The target was a bacterial thioesterase with this sequence: MFNSKVTIKSLNKLRNNMVGHVGIEFLEVSEGFIKASMPVDERTTQPFGLLHGGASVVLAETLCSVGALLHIDQEDQVAVGQEINANHIKSVKNGLVYGEAKAIHMGKKTHVWETRIVDEENQLICISRMTVAIITKKK

The starting nanobody, numbered sequentially rather than by an antibody scheme, was: QVQLVESGGGLVRTGGSLRLSCAASGSIGEILLFKWYRQAPGLQREWIATILSDGKVTYASSVEGRFTGSRENEETVYLYLNNLEPEDTAVYYCEVIEAGSFGTYWGQGTQVTVSS

In silico complex, binder last:
Amino acid sequence: MFNSKVTIKSLNKLRNNMVGHVGIEFLEVSEGFIKASMPVDERTTQPFGLLHGGASVVLAETLCSVGALLHIDQEDQVAVGQEINANHIKSVKNGLVYGEAKAIHMGKKTHVWETRIVDEENQLICISRMTVAIITKKK
Amino acid sequence: QVQLVESGGGLVRTGGSLRLSCAASGSIGEILLFKWYRQAPGLQREWIATILSDGKVTYASSVEGRFTGSRENEETVYLYLNNLEPEDTAVYYCEVIEAGSFGTYWGQGTQVTVSS
């Protein structure tokens, strides 16, 4: 069940960790959908100055994990990443990239989320799919 | 509805400078990003700069070092265009991304013309 009381402001307060360290900023959240930006700069680039493919995976992992968390009963359940894959389509050297994650499947024990990441000119740079395990808390 | 007004365009000689402004009004939510684009006749729209909520700015390679963006306040940004060349001739557009709203908002643009 989607938590409709969540705001972008409240999500962006939860960035005193890797999410904030790489500069991810949440832009939109709704049922089955979550969007964020990530900068292409010294925090996220590889040695030749292009966006690191792993940074794109951090963005995708973040979107899918938060998305899943917002659609479970957080008192009784946790969402844990189980598998993520990514295909990197195009390199990027500056600006921001924008990730949009959509829920493909939200089952009792698993979610599957798909993330599309685009550059400032809306060109596809990465497509990713993540399986999230939904685990019942003990006690 | 958010409304955007770009201003500050004009005619300048090669090497000249201009300051463009983008003012947003009618916003219901927080404005997260201001983005600058330009479109020269017959070409596709080109991204120039993005100004983040904390005032940091990132630039396209074509203008880095010559153009400077700044955020005046929550609803107004500037783009300083320096060392202008004829290739910089275009209509310059501002785009705003507002928290929690559909899509994005665009202004009508301001014309910059650089003569040789």
């Amino acid at each position: 069940m989607f938590n409709s009381k969540v705001t972008i402001k409240s999500l962006n307060k939860l960035r005193n960790n890797m999410v904030g360290h790489v500069g991810i900023e949440f832009l939109e959240v709704s049922e089955g959908f979550i969007k964020a930006s990530m900068p292409v700069d010294e925090r996220t680039t590889q040695p030749f100055g292009l966006l690191h493919g792993g940074a794109s995976v951090v963005l995708a992992e973040t979107l899918c994990s938060v998305g899943a968390l917002l659609h479970i009963d957080q008192e009784d359940q946790v969402a844990v990443g189980q598998e993520i894959n990514a295909n990197h389509i195009k390199s990027v050297k500056n600006g921001l990239v924008y990730g949009e994650a959509k829920a493909i499947h939200m089952g009792k024990k698993t979610h599957v989320w798909e993330t599309r990441i685009v550059d400032e000119e809306n060109q596809l740079i990465c497509i990713s799919r993540m399986t999230v395990a939904i685990i019942t808390k003990k006690k | 509805q958010v409304q955007l007004v770009e201003s500050g365009g004009g005619l300048v000689r090669t090497g000249g400078s201009l300051r463009l402004s983008c003012a947003a009004s009618g916003s219901i939510g927080e404005i997260l990003l201001f983005k600058w684009y330009r479109q020269a006749p017959g070409l596709q729209r080109e991204w120039i700069a993005t100004i983040l909520s904390d005032g940091k700015v990132t630039y396209a390679s074509s203008v880095e070092g010559r153009f400077t963006g700044s955020r005046e306040n929550e609803e107004t940004v500037y783009l300083y265009l320096n060392n202008l060349e004829p290739e910089d001739t275009a209509v310059y557009y501002c785009e705003v991304i507002e928290a929690g709203s559909f899509g994005t908002y665009w202004g009508q643009g301001t014309q910059v013309t650089v003569s040789s």

All structures and binding effects described here were computed, and none was measured.

## Trial 1: Leu33Asn

Leu33Asn, in CDR1, was predicted to weaken binding relative to the starting design, the first baseline. Leucine had rested against target Leu96 and Tyr98. The variant could not be placed reliably, but a polar amide was plausibly a poor partner for that hydrophobic patch.

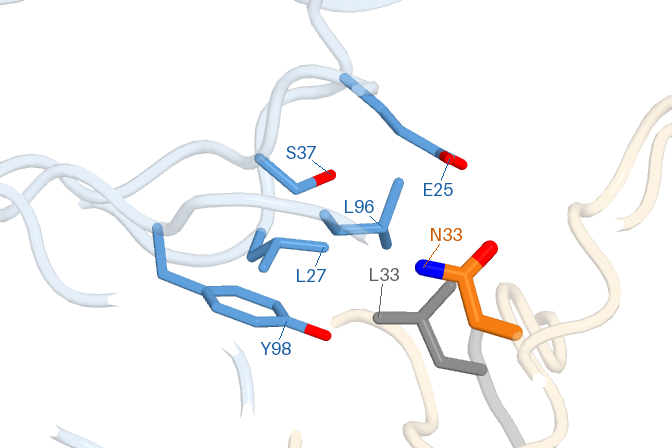
Leu33Asn near target Leu27, Leu96 and Tyr98, with the old side chain gray, the new one orange and target residues blue. In every panel, a dashed line is a polar contact in that particular model; the description keeps to bonds found in a majority of the models.

## Trial 2: Thr50Ile/Tyr59Thr

The CDR2 pair Thr50Ile/Tyr59Thr was computed to be unfavorable. Binder Thr50 had touched target Leu96 and hydrogen-bonded to Glu120, while the backbone of binder Tyr59 bonded to target Asn94. Isoleucine lacks threonine's hydroxyl, but with two substitutions and no trustworthy structure, neither could be singled out.

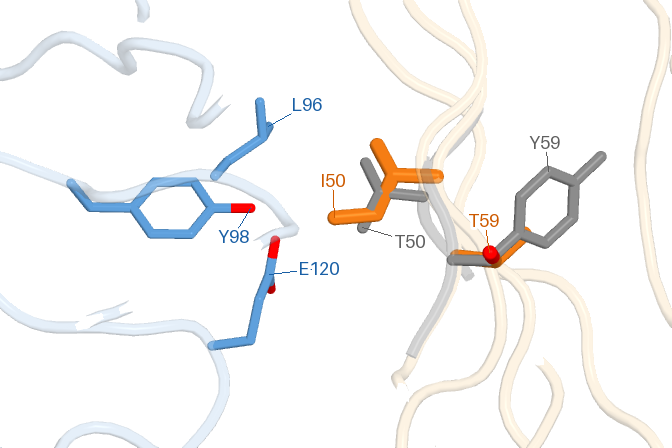
Thr50Ile/Tyr59Thr with target Leu96, Tyr98 and Glu120.

## Trial 3: Lys35Asn

With Lys35Asn in CDR1, the modelled interaction got weaker. Lysine had formed a hydrogen bond with target Tyr98 and a salt bridge with Glu120. The new arrangement was uncertain, although a shorter, neutral asparagine could not have supplied that charge pairing.

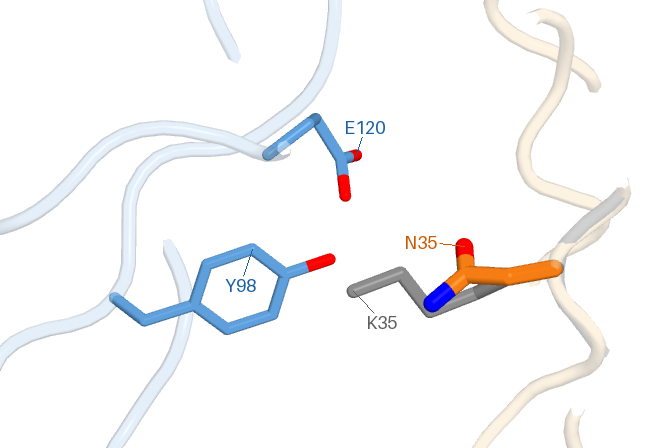
Lys35Asn laid onto the baseline pose, beside target Tyr98 and Glu120.

## Trial 4: Tyr59Thr

Tyr59Thr alone was predicted to weaken binding. This CDR2 residue had bonded to target Asn94 through its backbone, which threonine also has, so the contact did not explain the loss. The variant gave no dependable pose to examine.

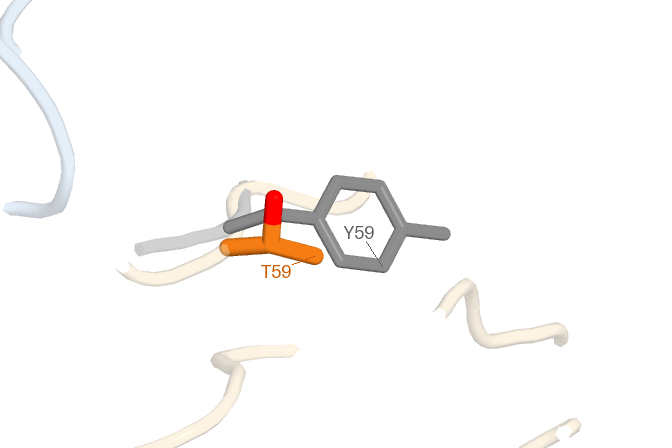
Tyr59Thr, with no target residue close enough to draw.

## Trial 5: Leu52Phe/Tyr59Asp

Leu52Phe/Tyr59Asp, both in CDR2, was computed to be unfavorable, leaving the starting design as the baseline. Binder Leu52 had leaned on target Leu96, and binder Tyr59 had made its backbone bond to target Asn94. The variant's placement was unresolved, and the effects of added bulk and added charge could not be separated.

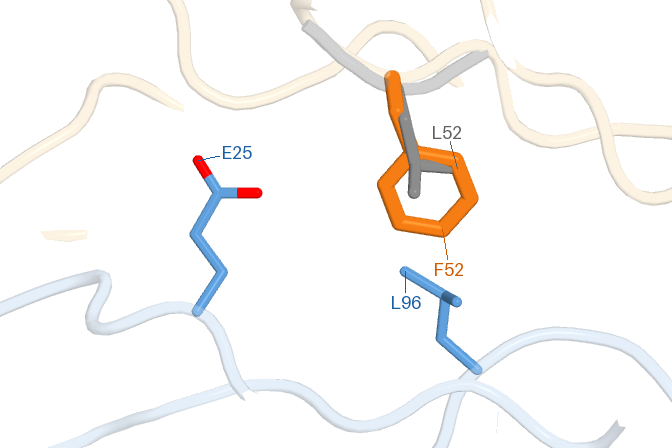
Leu52Phe laid onto the baseline pose, near target Glu25 and Leu96.

## Trial 6: Leu52Arg/Thr58Tyr

Leu52Arg/Thr58Tyr, in CDR2, was predicted to strengthen binding greatly and became the baseline. Arg52 kept leucine's contact with target Leu96 and added a salt bridge to Glu25 and hydrogen bonds to Ser37 and the Gly23 backbone, despite lying near the target's positive Arg43. Arginine suits such a mixed surface because its hydrocarbon stem can pack while its charged tip reaches polar partners.

Binder Thr58 had contacted only target Gly95, including a hydrogen bond to its backbone. Tyrosine gave up that bond but spread across target Pro39, Asp41, Gly95 and Leu96, hydrogen-bonding to Asp41 and Arg43. Elsewhere, binder Leu32 and Ser53 gained contacts with target Glu25, and binder Tyr37 lost its bond to the target Glu120 backbone. This trial alone could not divide the credit between the substitutions.

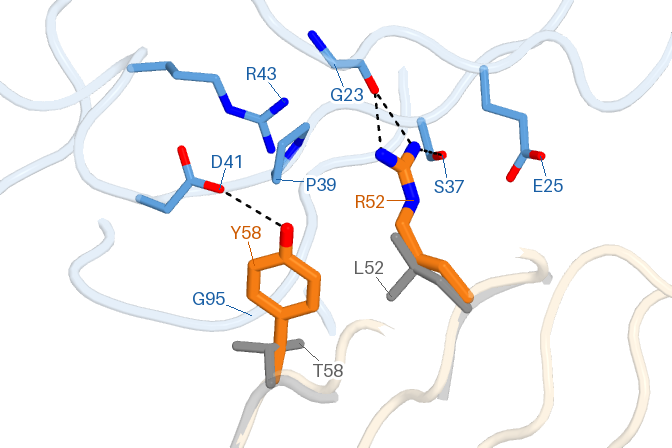
Leu52Arg/Thr58Tyr among target Gly23, Glu25, Ser37, Pro39, Asp41, Arg43 and Gly95.

## Trial 7: Leu32Asn/Ser101Arg

Leu32Asn/Ser101Arg left the modelled interaction about the same and was not kept. In CDR1, Leu32 had lain against target Glu25 and Leu27, whereas asparagine found no lasting partner. In CDR3, arginine only grazed target Glu28, as serine had. Other contacts shifted both ways: binder Ile31 reached target Glu25, for example, while binder Ser53 lost its bond there. Gains may have offset losses.

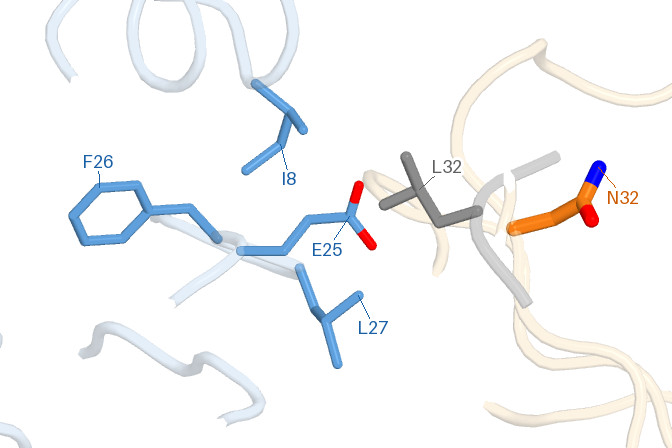
Leu32Asn near target Ile8, Glu25, Phe26 and Leu27.

## Trial 8: Lys56Arg

Lys56Arg in CDR2 was computed to be roughly neutral, so lysine stayed. Both side chains formed a salt bridge with target Asp41 and sat near the like-charged Arg43. Arginine also packed against target Asp41 and paired with Glu42. An extra salt bridge can yield little, perhaps here because charged groups must shed water to meet.

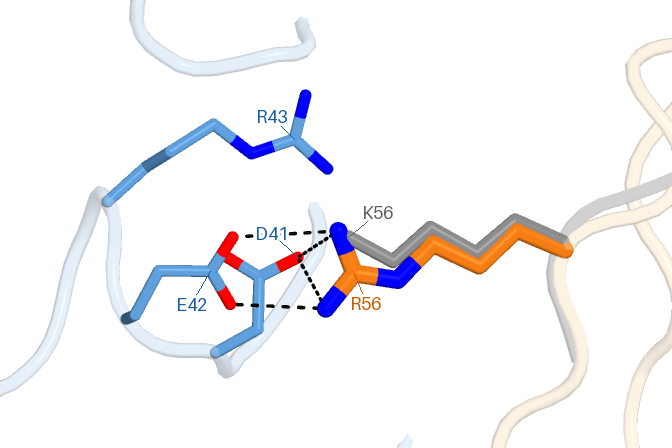
Lys56Arg beside target Asp41, Glu42 and Arg43.

## Trial 9: Arg52Val/Gly100Met

The modelled interaction got much weaker with Arg52Val/Gly100Met. Valine retained the contact with target Leu96 but lost arginine's polar links to Gly23, Glu25 and Ser37. In CDR3, Gly100 had shared a backbone-to-backbone hydrogen bond with target Leu27, while methionine made no consistent contact. Either loss, or both, could have mattered.

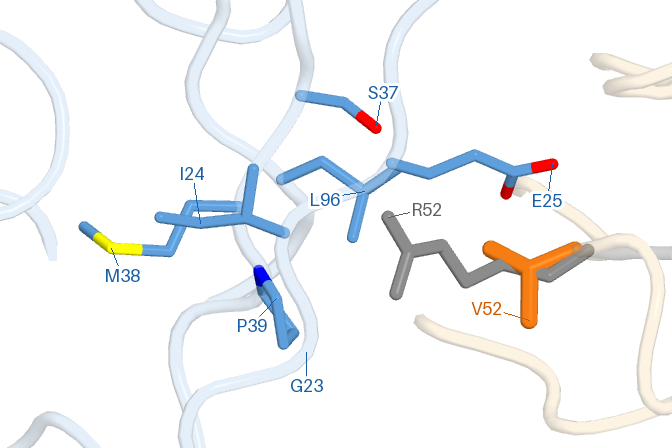
Arg52Val with target residues including Gly23, Glu25, Ser37 and Leu96.

## Trial 10: Thr50Ile

On its own, Thr50Ile was computed to be strongly unfavorable. Isoleucine still touched target Leu96, but pressed against Glu120 where threonine had made a hydrogen bond. Placing a nonpolar group beside a carboxylate, in place of its bonding partner, was the likely cost. Binder Leu33 also lost contact with target Tyr98, and binder Arg52 its bond to target Ser37.

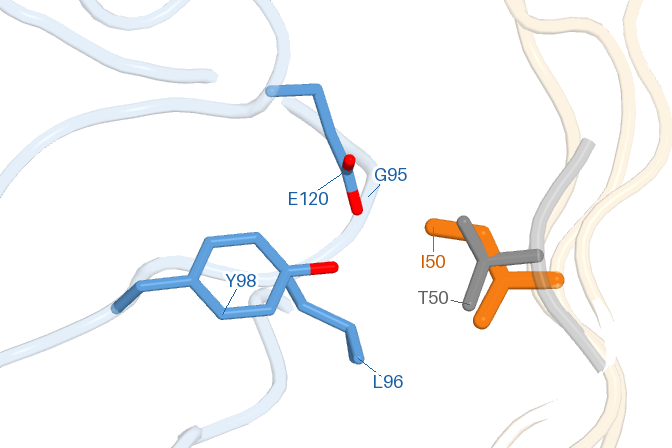
Thr50Ile among target Gly95, Leu96, Tyr98 and Glu120.

## Trial 11: Tyr58Met

Tyr58Met was predicted to weaken binding sharply. No reliable pose emerged, so methionine's contacts were unknown. It offers neither the flat ring that had covered the patch around target Pro39 nor a hydroxyl for target Asp41 and Arg43, suggesting that hydrophobic bulk alone was insufficient.

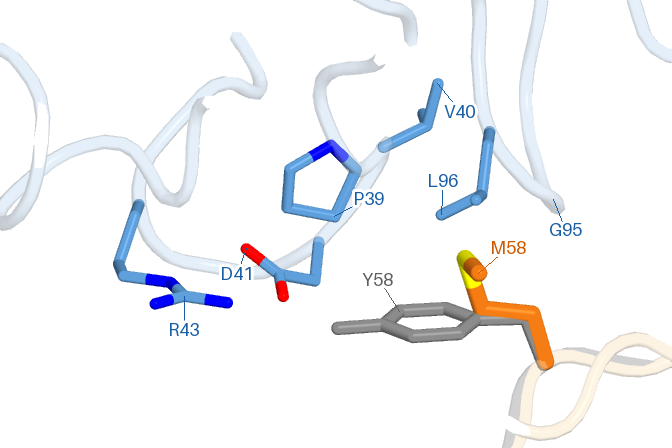
Tyr58Met laid onto the baseline pose, near target Pro39, Asp41, Arg43, Gly95 and Leu96.

## Trial 12: Phe102Arg

With Phe102Arg in CDR3, the modelled interaction got stronger, and the substitution joined Leu52Arg/Thr58Tyr in the baseline. Phenylalanine had made no persistent target contact. Arginine packed against target Glu28 and Phe33, formed a salt bridge with Glu28 and hydrogen-bonded to Ser30. Recruiting an idle position apparently outweighed changes at binder Arg52, which lost its bond to target Ser37 and came near the target's positive Arg15.

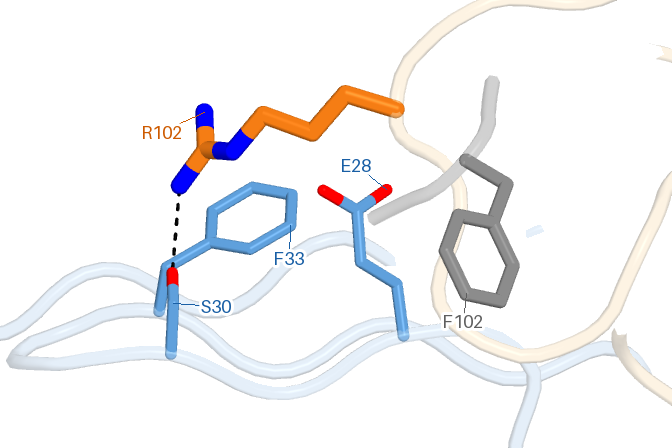
Phe102Arg with target Glu28, Ser30 and Phe33, the old binder laid onto the new pose.

## Trial 13: Glu98Leu

Glu98Leu in CDR3 made essentially no difference to predicted binding and was not carried forward. Glutamate and leucine each only brushed target Leu27. With so little contact, exchanging a charge for a hydrophobic group probably had little to act on.

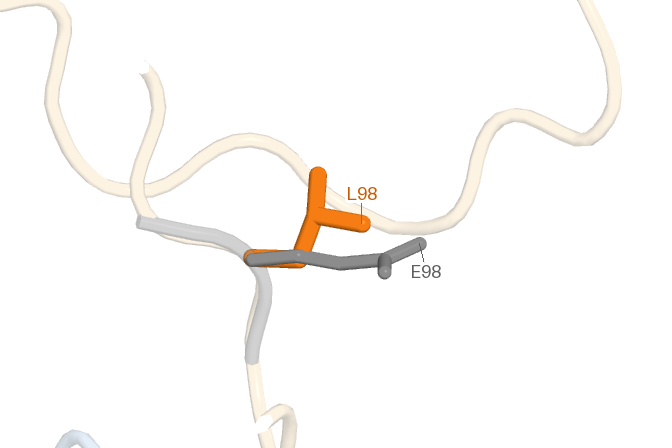
Glu98Leu, with no target residue near enough to be shown.

## Trial 14: Asp54Ser

Asp54Ser in CDR2 was computed to be about neutral, and the baseline held. Neither residue engaged the target steadily. Contacts elsewhere were traded without evident net effect: binder Tyr37 regained its bond to the target Glu120 backbone, for instance, while binder Leu32 and Ser53 let go of target Glu25.

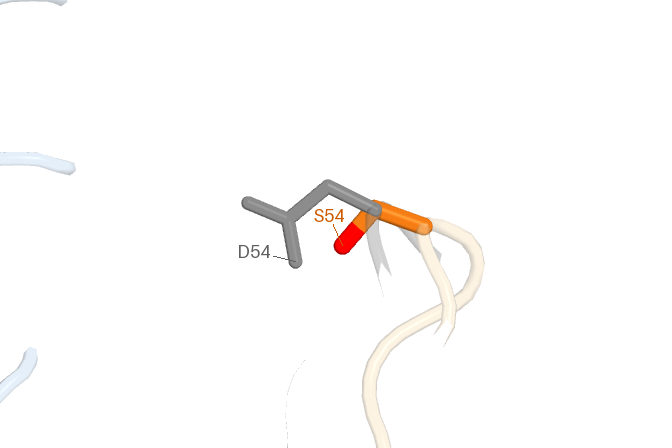
Asp54Ser, with no target residue within drawing distance.

## Trial 15: Arg52Leu

Arg52Leu, a return to the starting residue, was predicted to weaken binding greatly. Leucine kept only the contact with target Leu96, losing the Glu25 salt bridge and the Gly23 backbone bond. Binder Lys35 and Ser53 also lost hydrogen bonds. Because binder Tyr58 remained, this trial isolated arginine's value, and its polar contacts appeared to outweigh any repulsion from target Arg15 and Arg43.

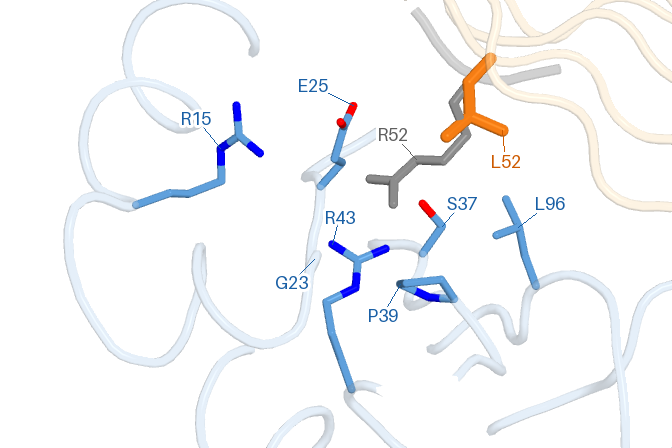
Arg52Leu with target residues including Arg15, Gly23, Glu25, Arg43 and Leu96.

## Trial 16: Lys35Tyr

Lys35Tyr made the modelled interaction far weaker. Tyrosine still hydrogen-bonded to target Tyr98 and also packed against it, but the salt bridge to Glu120 disappeared. So did the contact of binder Leu33 with target Tyr98 and the backbone bond from binder Trp47 to target Glu121. Together with Lys35Asn, this suggested that the positive charge mattered.

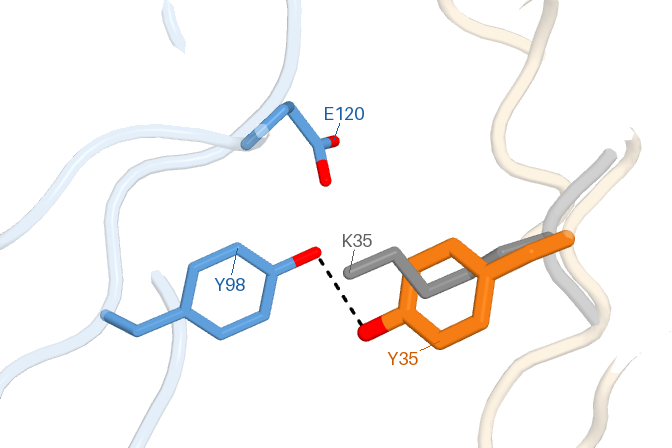
Lys35Tyr beside target Tyr98 and Glu120.

## Trial 17: Thr50Pro

Thr50Pro was computed to be unfavorable. Like isoleucine, proline touched target Leu96 and Glu120 without threonine's hydrogen bond, again pointing to the hydroxyl. Proline also constrains the backbone, which may explain why binder Trp47 lost its bond to target Glu121 and CDR1 packing shifted.

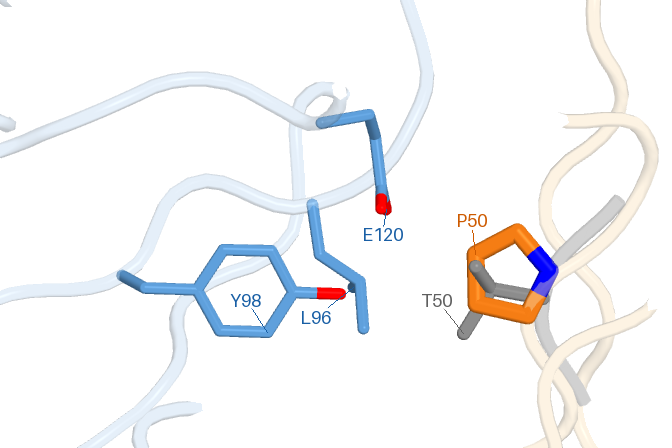
Thr50Pro near target Leu96, Tyr98 and Glu120.

## Trial 18: Tyr58Asn

Predicted binding weakened greatly with Tyr58Asn. Asparagine still touched target Gly95 and Leu96 but no longer engaged Pro39, Asp41 or Arg43. Binder Arg52 also lost its links to target Gly23 and Glu25. Polarity without tyrosine's size and reach seemed inadequate, and the ring may have helped position that arginine.

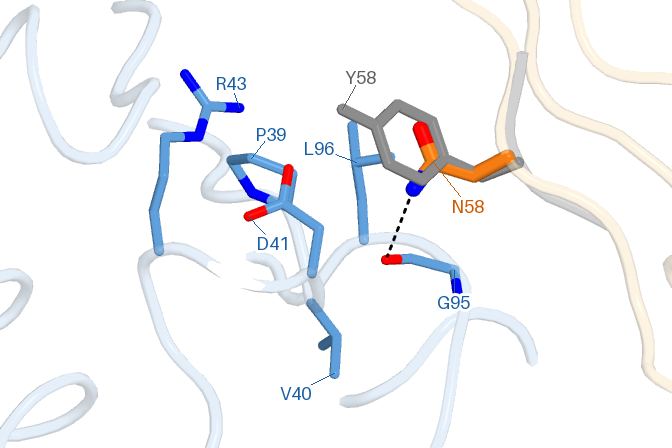
Tyr58Asn among target Pro39, Asp41, Arg43, Gly95 and Leu96.

## The final design and what the predictions favored

The best design carried Leu52Arg/Thr58Tyr/Phe102Arg and was predicted to bind far more strongly than the start, with a confidently modelled interface. Its sequence was: QVQLVESGGGLVRTGGSLRLSCAASGSIGEILLFKWYRQAPGLQREWIATIRSDGKVYYASSVEGRFTGSRENEETVYLYLNNLEPEDTAVYYCEVIEAGSRGTYWGQGTQVTVSS

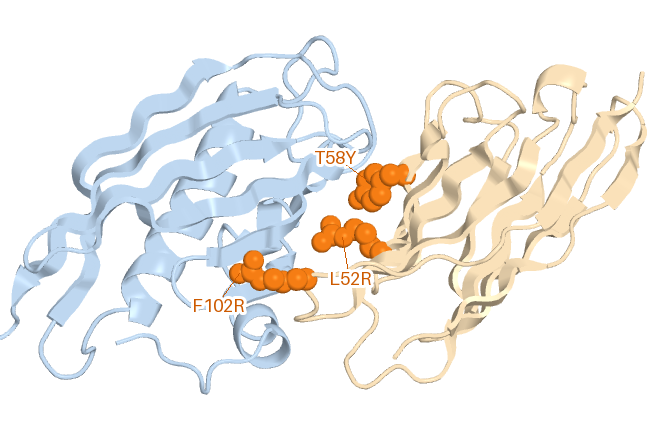
The final complex, with the target pale blue, the binder pale orange and the Leu52Arg/Thr58Tyr/Phe102Arg side chains as orange spheres.

The predictions favored packing around target Leu96, combined with polar side chains that reached the surrounding acidic residues. In CDR2, that meant arginine at 52 for target Glu25 and Gly23, tyrosine at 58 for target Pro39, Asp41 and Arg43, and threonine's small, hydroxyl-bearing side chain at 50 for target Glu120. In CDR1, they favored hydrophobic Leu33 against target Leu96 and Tyr98, and positive Lys35 beside target Glu120. In CDR3, arginine at 102 extended the interface to target Glu28, Ser30 and Phe33. Binder Tyr59 was also worth keeping, for reasons its contacts left unclear.

The predictions argued against trading the polar contacts at binder positions 50, 52 and 58 for hydrophobic packing alone, shrinking the ring at 58, removing the charge at 35 or putting a small polar residue at 33. Substitutions at the barely engaged positions 54 and 98, or an extra salt bridge from 56, brought no clear computed gain.